Researcher: What surface of the target does this nanobody cover?

Modeller: Mainly a helical face with exposed hydrophobic side chains, bordered by charged ones, plus a loop near the N-terminus. The target is an HTH rpiR-type domain-containing protein from Lentibacillus sp. CBA3610. Every structure and binding outcome here is predicted, and none is measured.

Researcher: The target sequence is: MDVVNHFNDNTINLTVLMEQYKNTFTKSEQKLYNYITNNFEQIVYQSLTEIAIDCQVGEATVLRFCRKLGYKGYQEFKLALARELLVREKKRQ

The starting nanobody, numbered sequentially and not by an antibody scheme, is: QVQLQESGGGLVQPGGSLRLSCAASGSVSSIYVSGWYRQPPGKQREWVATILKEGSTDYADSVKGRFAISRDNAKNTVYLQMNDLKPEDTAVYYCNALWSGRYSWGQGTQVTVSS

The predicted pose of the binder on its target:
């Protein structure tokens, strides 16, 4: 059985998207990017305020980061991240 | 260990409605993120909907406006209300969930929409 096709919509690739934009990040956005990549699973538990505090950036920076990636705001970003997280756990075999 | 169990599937006529439930058992206090997926006959499993703990939702384009995902945190249960069902909604429906680093899938419930 070929396991690569278990999910019809298996590529909301937030990680790949962030890599594509990596060269455009300001210093503050880079802090957020590094935090997210090191704490990927944690983000689904955090409010906008909580992630801003933990990354030592402003809430406006978090929102700009999300919008730079094409999301309306942090909630839409979290939904995309959460969807990828759920699919990735299934596929890590 | 936390287990997920889907229920509420069945046979329904086009235009009808069903409500699926995904009940979690075990020692976790609440679901942080959950999703519904479906596998139509002869096709790959596909994403249907996602819900976060704070209530934010997103849906596949094919079900927007017809399906609604919701949750009851006190019961660790996630629901999928399916309205205006169409034959192409026929599938085995699966839920999954993540809480406190724990992750699992349910075993599925059959939904058949037949004229």
């Amino acid at each position: 059985m070929d396991v690569v096709n278990h999910f019809n919509d298996n590529t909301i690739n937030l990680t790949v998207l962030m890599e594509q934009y990596k060269n455009t990040f300001t210093k503050s956005e880079q802090k957020l990017y590094n935090y997210i990549t090191n704490n990927f699973e944690q983000i689904v538990y955090q409010s906008l305020t909580e992630i801003a505090i933990d990354c030592q950036v402003g809430e406006a920076t978090v929102l700009r980061f999300c919008r730079k990636l094409g999301y309306k705001g942090y909630q839409e970003f979290k939904l995309a991240l959460a969807r990828e997280l759920l699919v990735r756990e299934k596929k890590r075999q | 260990q936390v287990q997920l169990q889907e229920s509420g599937g069945g046979l329904v006529q086009p235009g009808g409605s069903l409500r699926l439930s995904c009940a979690a058992s075990g020692s976790v206090s609440s679901i942080y993120v959950s999703g519904w997926y479906r596998q139509p006959p002869g096709k790959q499993r596909e994403w249907v909907a996602t819900i976060l703990k704070e209530g934010s939702t997103d849906y596949a384009d094919s079900v927007k406006g017809r399906f609604a995902i919701s949750r009851d945190n006190a019961k660790n249960t996630v629901y999928l209300q399916m309205n205006d069902l169409k034959p192409e909604d026929t599938a085995v429906y699966y839920c999954n969930a993540l809480w406190s680093g724990r992750y699992s899938w349910g075993q599925g419930t059959q939904v058949t929409v037949s004229s």

How do they meet?

Modeller: The binder's CDR1 and CDR3 lie against target Tyr45, Ala82, Leu85, Leu86 and Glu89. CDR2 covers target Gln75, Lys78 and Leu79, while the framework reaches Phe7, Asn8, Arg83, Val87 and Lys90. This design is the first baseline, and each step is compared with the baseline of the moment.

Researcher: Can changing tyrosine 32 to histidine, in CDR1, be regarded as beneficial?

Modeller: No, it is predicted to be inconsequential. Tyr32 rests against target Tyr45. Histidine keeps that contact, touches target Val44 and hydrogen bonds to its backbone. The new bond may only compensate for a smaller, more polar ring. The baseline stays.

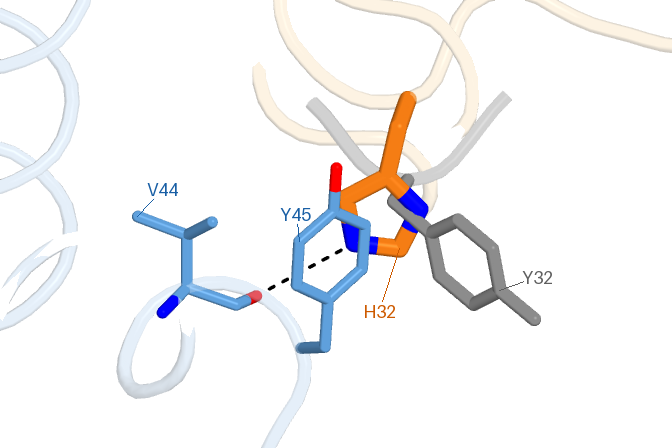
Tyrosine 32 to histidine beside target Val44 and Tyr45, with the old side chain gray, the new one orange and target residues blue. Dashes in these pictures mark polar contacts in a single prediction; the text goes by what most predictions agree on, which may be fewer bonds.

Researcher: Would serine 56 to asparagine, in CDR2, disrupt binding?

Modeller: No, it enhances predicted binding. Ser56 hydrogen bonds to target Gln75 and touches Leu79. Asparagine gives up the bond but lies against both residues, and binder Tyr103 gains contact with target Lys90. The longer amide may fit this partly polar edge better. Asn56 enters the baseline.

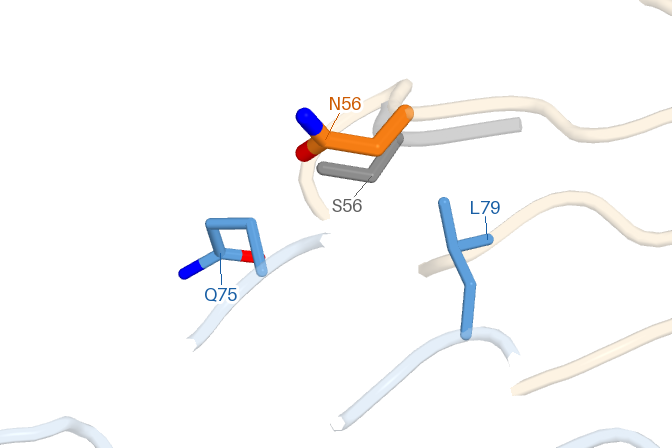
Serine 56 to asparagine, with target Gln75 and Leu79.

Researcher: Might valine 33 to tyrosine, in CDR1, be expected to bind more poorly?

Modeller: Yes, poorer binding is expected. Val33 nestles against target Val44, Ala82 and Leu86. With tyrosine, the binder has no reliable placement, so its contacts can't be read. A large ring probably lacks room here. Valine stays.

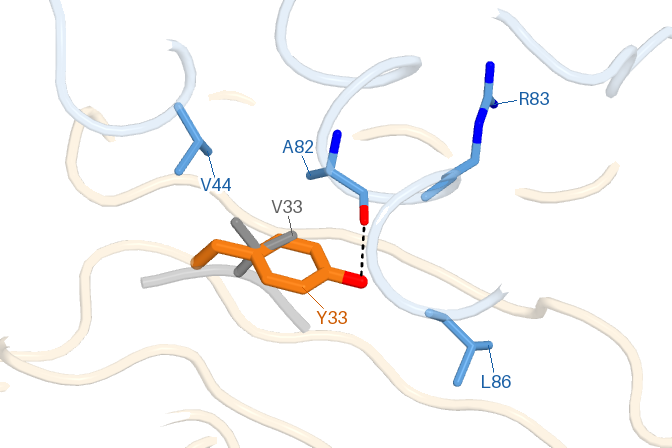
Valine 33 to tyrosine, with target Val44, Ala82, Arg83 and Leu86.

Researcher: Does the binder lose affinity with leucine 98 to threonine, in CDR3?

Modeller: Yes, the predicted loss is large. Leu98 lies against target Tyr45 and Leu85, and the threonine variant yields no trustworthy complex. A shorter, polar side chain presumably can't cover that hydrophobic patch. The baseline keeps leucine.

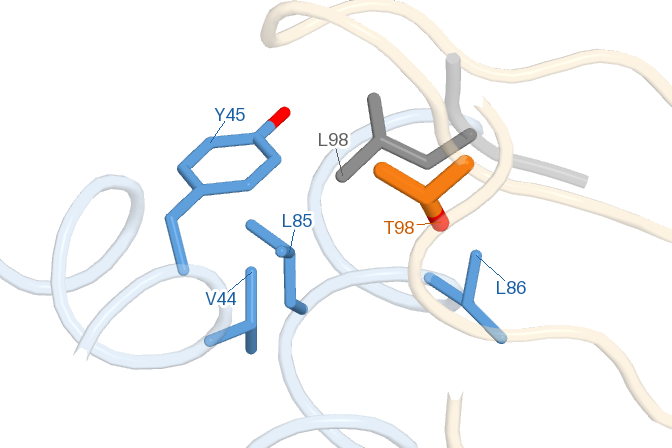
Leucine 98 to threonine, with target Val44, Tyr45, Leu85 and Leu86.

Researcher: Is binding preserved, improved or reduced following tyrosine 103 to tryptophan, also in CDR3?

Modeller: Improved, in the model. Tyr103 touches target Leu86, Glu89 and Lys90 and hydrogen bonds to the Leu86 backbone. Tryptophan loses that bond and Lys90 but extends to Leu85. Binder Tyr37 and Trp105 take over contact with Leu86 from Val33 and Asn96, and Tyr37 leaves target Val87. Covering both leucines with a broad ring seems worth more than the bond. Trp103 joins Asn56 in the baseline.

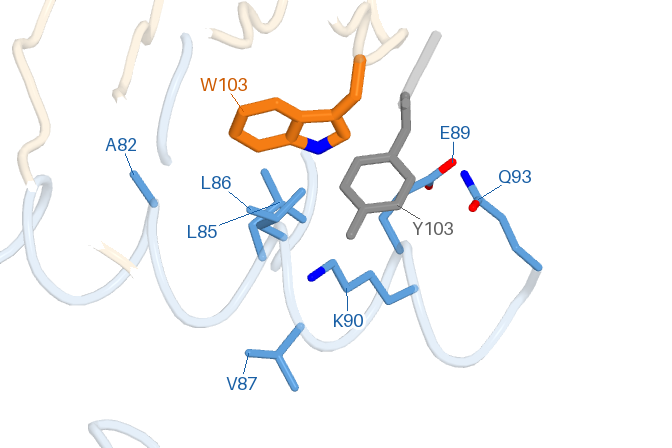
Tyrosine 103 to tryptophan, with target Leu85, Leu86, Glu89 and Lys90.

Researcher: Does glycine 101 to asparagine, in CDR3, make this a better binder?

Modeller: No, it is predicted to be no different. Gly101 hydrogen bonds to target Tyr45 through its backbone. Asparagine retains this and adds side-chain packing and hydrogen bonding to the same tyrosine, perhaps offset by the cost of shedding water. Glycine stays.

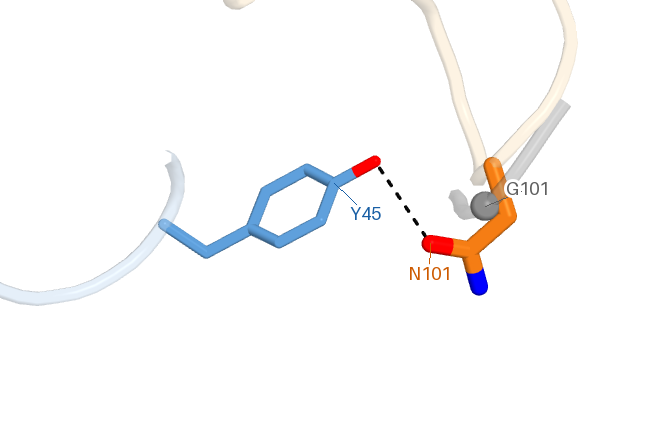
Glycine 101 to asparagine, with target Tyr45.

Researcher: Can leucine 52 to methionine, in CDR2, be considered helpful?

Modeller: No, it is predicted to be strongly detrimental. Leu52 sits on target Leu79, and methionine touches both Leu79 and Lys78, so the contacts don't account for the drop. Possibly the branched leucine fits more snugly than a flexible chain. The substitution is dropped.

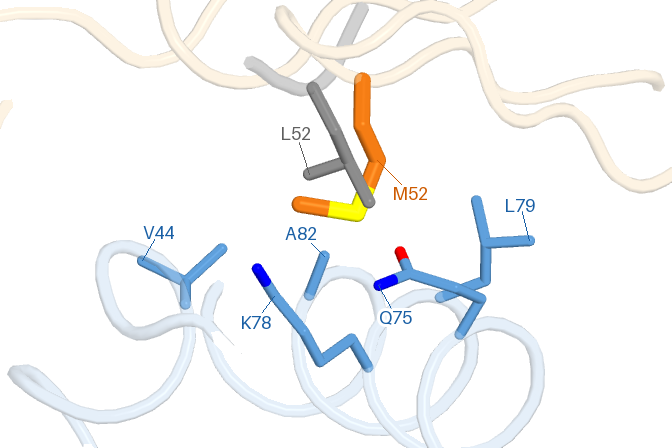
Leucine 52 to methionine, with target Lys78 and Leu79.

Researcher: Would tryptophan 103 to phenylalanine disrupt binding?

Modeller: Yes, modelled binding suffers. Phenylalanine keeps target Leu86 and Glu89 but trades Leu85 for Lys90. Contact with Leu86 passes back from binder Tyr37 and Trp105 to Val33 and Asn96, and Val33 also meets target Val44. This resembles the arrangement with tyrosine, suggesting that a single ring is too small to span both leucines. Tryptophan remains.

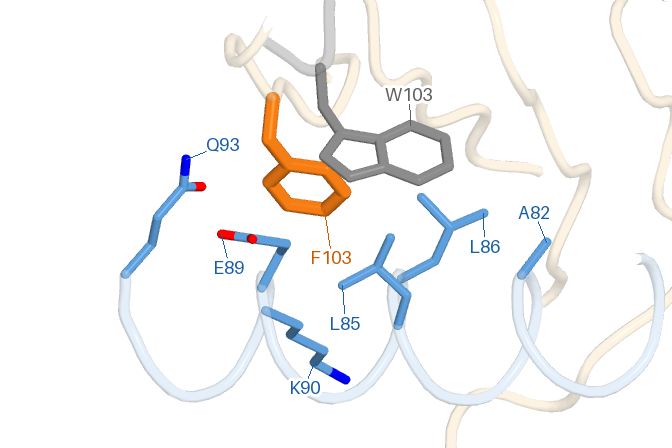
Tryptophan 103 to phenylalanine, with target Leu85, Leu86, Glu89 and Lys90.

Researcher: Might valine 33 to isoleucine be expected to weaken binding?

Modeller: Yes, far poorer binding is expected. In this baseline Val33 touches target Ala82. Isoleucine also reaches Val44, but binder Asp58 loses target Leu79. Taken with the tyrosine result, this suggests a tight space where even one more carbon may shift the binder. Valine is retained.

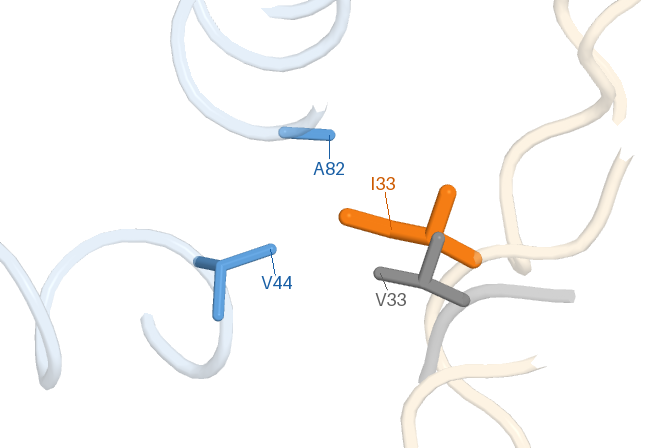
Valine 33 to isoleucine, with target Val44 and Ala82.

Researcher: Does the variant with asparagine 56 to tyrosine lose affinity?

Modeller: Yes, predicted affinity falls. Asn56 now touches only target Gln75, whereas tyrosine spreads over Gln75, Glu76 and Leu79. The wider contact brings no benefit, and the reason for the loss is unclear. Asparagine stays.

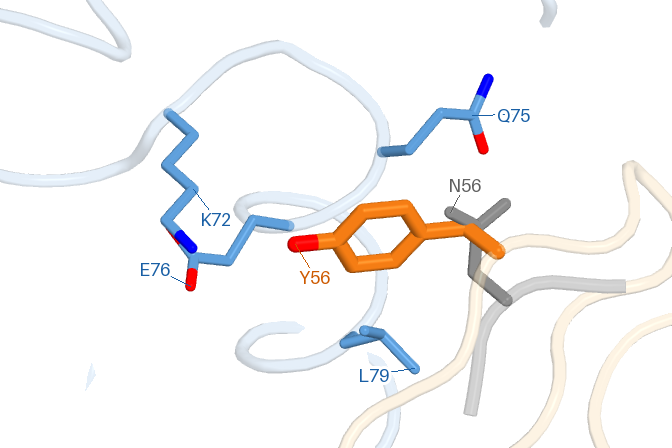
Asparagine 56 to tyrosine, with target Gln75, Glu76 and Leu79.

Researcher: Is binding preserved, improved or reduced after tryptophan 103 to serine?

Modeller: Reduced, by prediction. Serine holds on to target Glu89 but reaches neither Leu85 nor Leu86. Binder Val33 and Asn96 again replace Tyr37 and Trp105 on Leu86, and binder Thr50 loses target Leu79. This supports the idea that position 103 needs a broad nonpolar face. The baseline is unchanged.

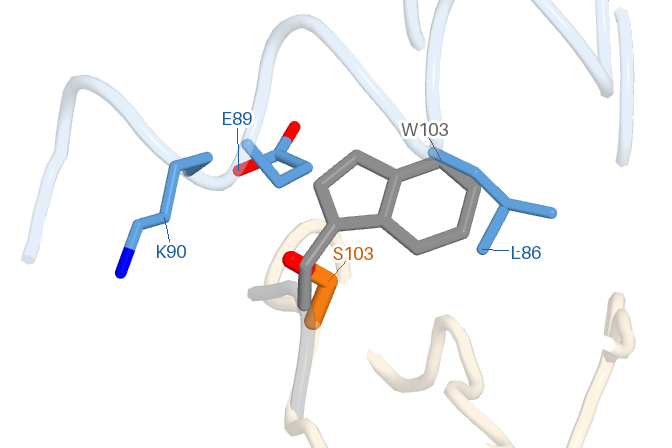
Tryptophan 103 to serine, with the old binder laid onto the new pose beside target Leu86, Glu89 and Lys90.

Researcher: Does asparagine 96 to tyrosine, at the base of CDR3, make a better binder?

Modeller: Yes, a far better one in the prediction. Asn96 only grazes target Leu86, while tyrosine settles against it. Binder Tyr37 leaves Leu86 to lie against target Lys90 and hydrogen bond to it, and binder Arg45 gains contact with target Phe7. An aromatic ring likely suits the leucine better than an amide, and the framework contacts may add to the gain. Tyr96 is carried forward with Asn56 and Trp103.

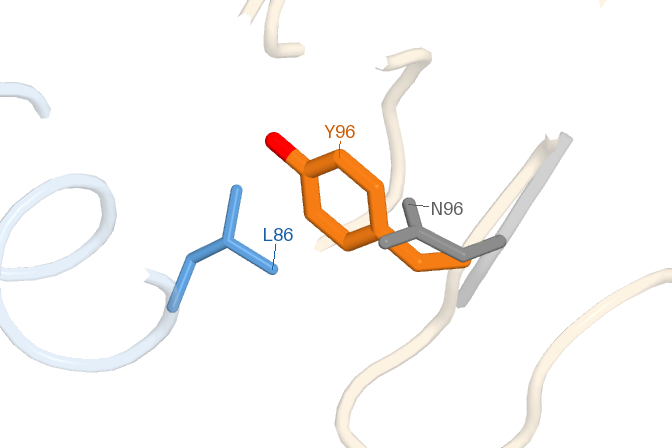
Asparagine 96 to tyrosine, with target Leu86.

Researcher: On this baseline, can glycine 101 to asparagine be regarded as beneficial?

Modeller: No, its computed effect is negligible. Both residues make the backbone hydrogen bond to target Tyr45, and this time asparagine adds nothing further. The side chain seems incidental, and glycine stays.

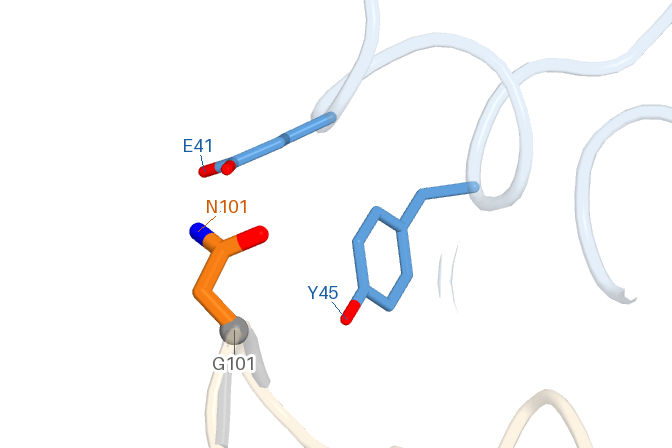
Glycine 101 to asparagine, with target Glu41 and Tyr45.

Researcher: Would asparagine 56 to isoleucine disrupt binding?

Modeller: Yes, predicted binding is weakened. Isoleucine keeps target Gln75 and adds Leu79. A side chain that branches close to the backbone may sit awkwardly in this loop, though the contacts show no clear fault. Asparagine is kept.

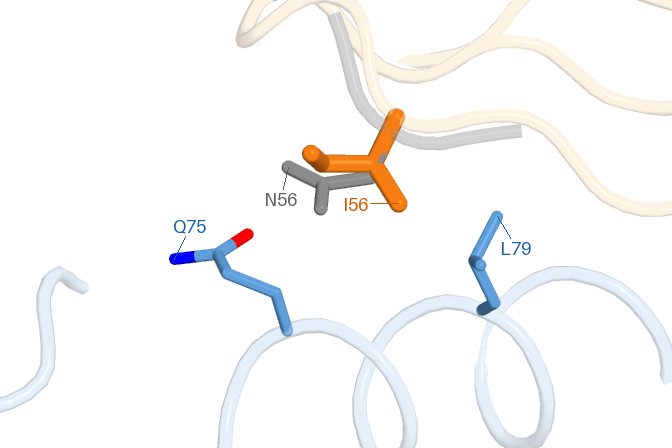
Asparagine 56 to isoleucine, with target Gln75 and Leu79.

Researcher: Might tyrosine 32 to histidine be expected to bind more poorly in the present baseline?

Modeller: No, the prediction is for similar binding. Either ring rests on target Tyr45. Histidine's earlier hydrogen bond to target Val44 is absent, yet the outcome is the same, so ring contact may be what counts. Tyrosine stays.

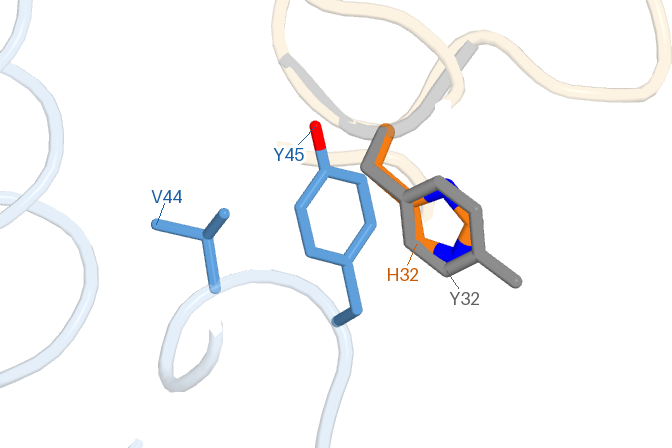
Tyrosine 32 to histidine, with target Val44 and Tyr45.

Researcher: Does glycine 101 to alanine cost affinity?

Modeller: No, predicted affinity is preserved. The backbone hydrogen bond to target Tyr45 survives, and the methyl group makes no new contact. The loop apparently doesn't depend on glycine's flexibility. The baseline stands.

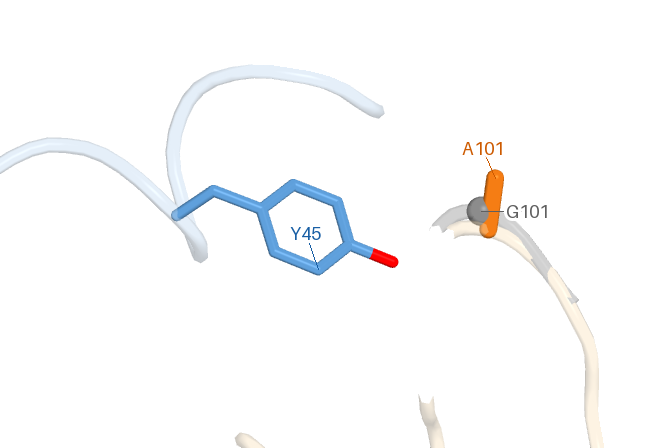
Glycine 101 to alanine, with target Tyr45.

Researcher: Is binding preserved, improved or reduced following asparagine 56 to phenylalanine?

Modeller: Preserved, according to the model. Phenylalanine lies against target Gln75 just as asparagine does. Since it is tolerated where tyrosine and isoleucine are not, neither size nor polarity alone explains this position. Asparagine remains.

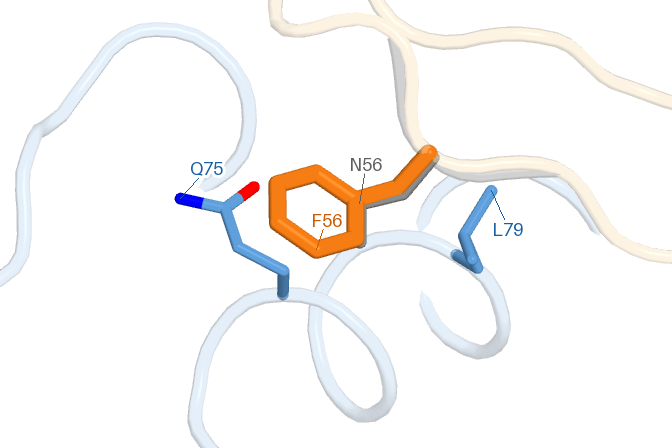
Asparagine 56 to phenylalanine, with target Gln75 and Leu79.

Researcher: Which design is best overall?

Modeller: The one combining serine 56 to asparagine, asparagine 96 to tyrosine and tyrosine 103 to tryptophan. It is predicted to bind far better than the start, with a confidently modelled interface.

Its sequence is: QVQLQESGGGLVQPGGSLRLSCAASGSVSSIYVSGWYRQPPGKQREWVATILKEGNTDYADSVKGRFAISRDNAKNTVYLQMNDLKPEDTAVYYCYALWSGRWSWGQGTQVTVSS

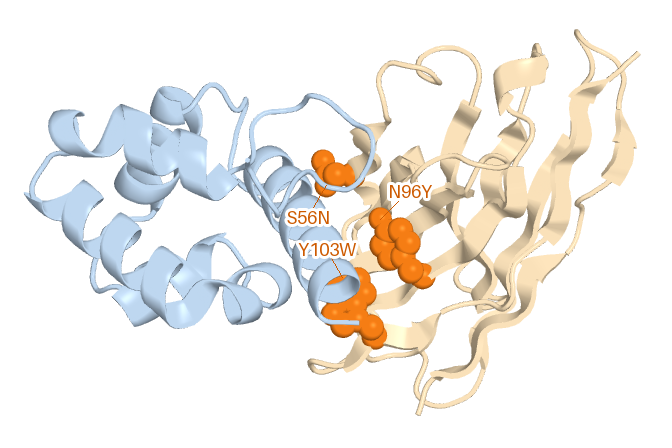
The whole final complex, with the target pale blue, the binder pale orange and the side chains that differ from the start as orange spheres.

Researcher: So what does this target want from a binder?

Modeller: Above all, the predictions favor aromatic cover for target Leu85 and Leu86, with binder Trp103 across both and Tyr96 against Leu86. They also favor closely fitted aliphatic residues: binder Val33 at target Val44 and Ala82, Leu52 at Lys78 and Leu79, and Leu98 at Tyr45. At binder position 56, asparagine or phenylalanine does best beside target Gln75.

Around these, binder Glu54 forms a salt bridge with target Lys78, and framework residues Tyr37, Arg45, Trp47 and Trp105 cover target Phe7, Asn8, Arg83, Leu86 and Lys90, though no step tests them. There is latitude beside target Tyr45, where binder position 32 accepts either ring tried and position 101 appears to work through its backbone.

The predictions argue against enlarging the binder's Val33 or shrinking its Trp103, and against methionine at 52, threonine at 98, and tyrosine or isoleucine at 56. Extra contacts or hydrogen bonds alone are a poor guide, and a good fit on the hydrophobic face appears to matter more.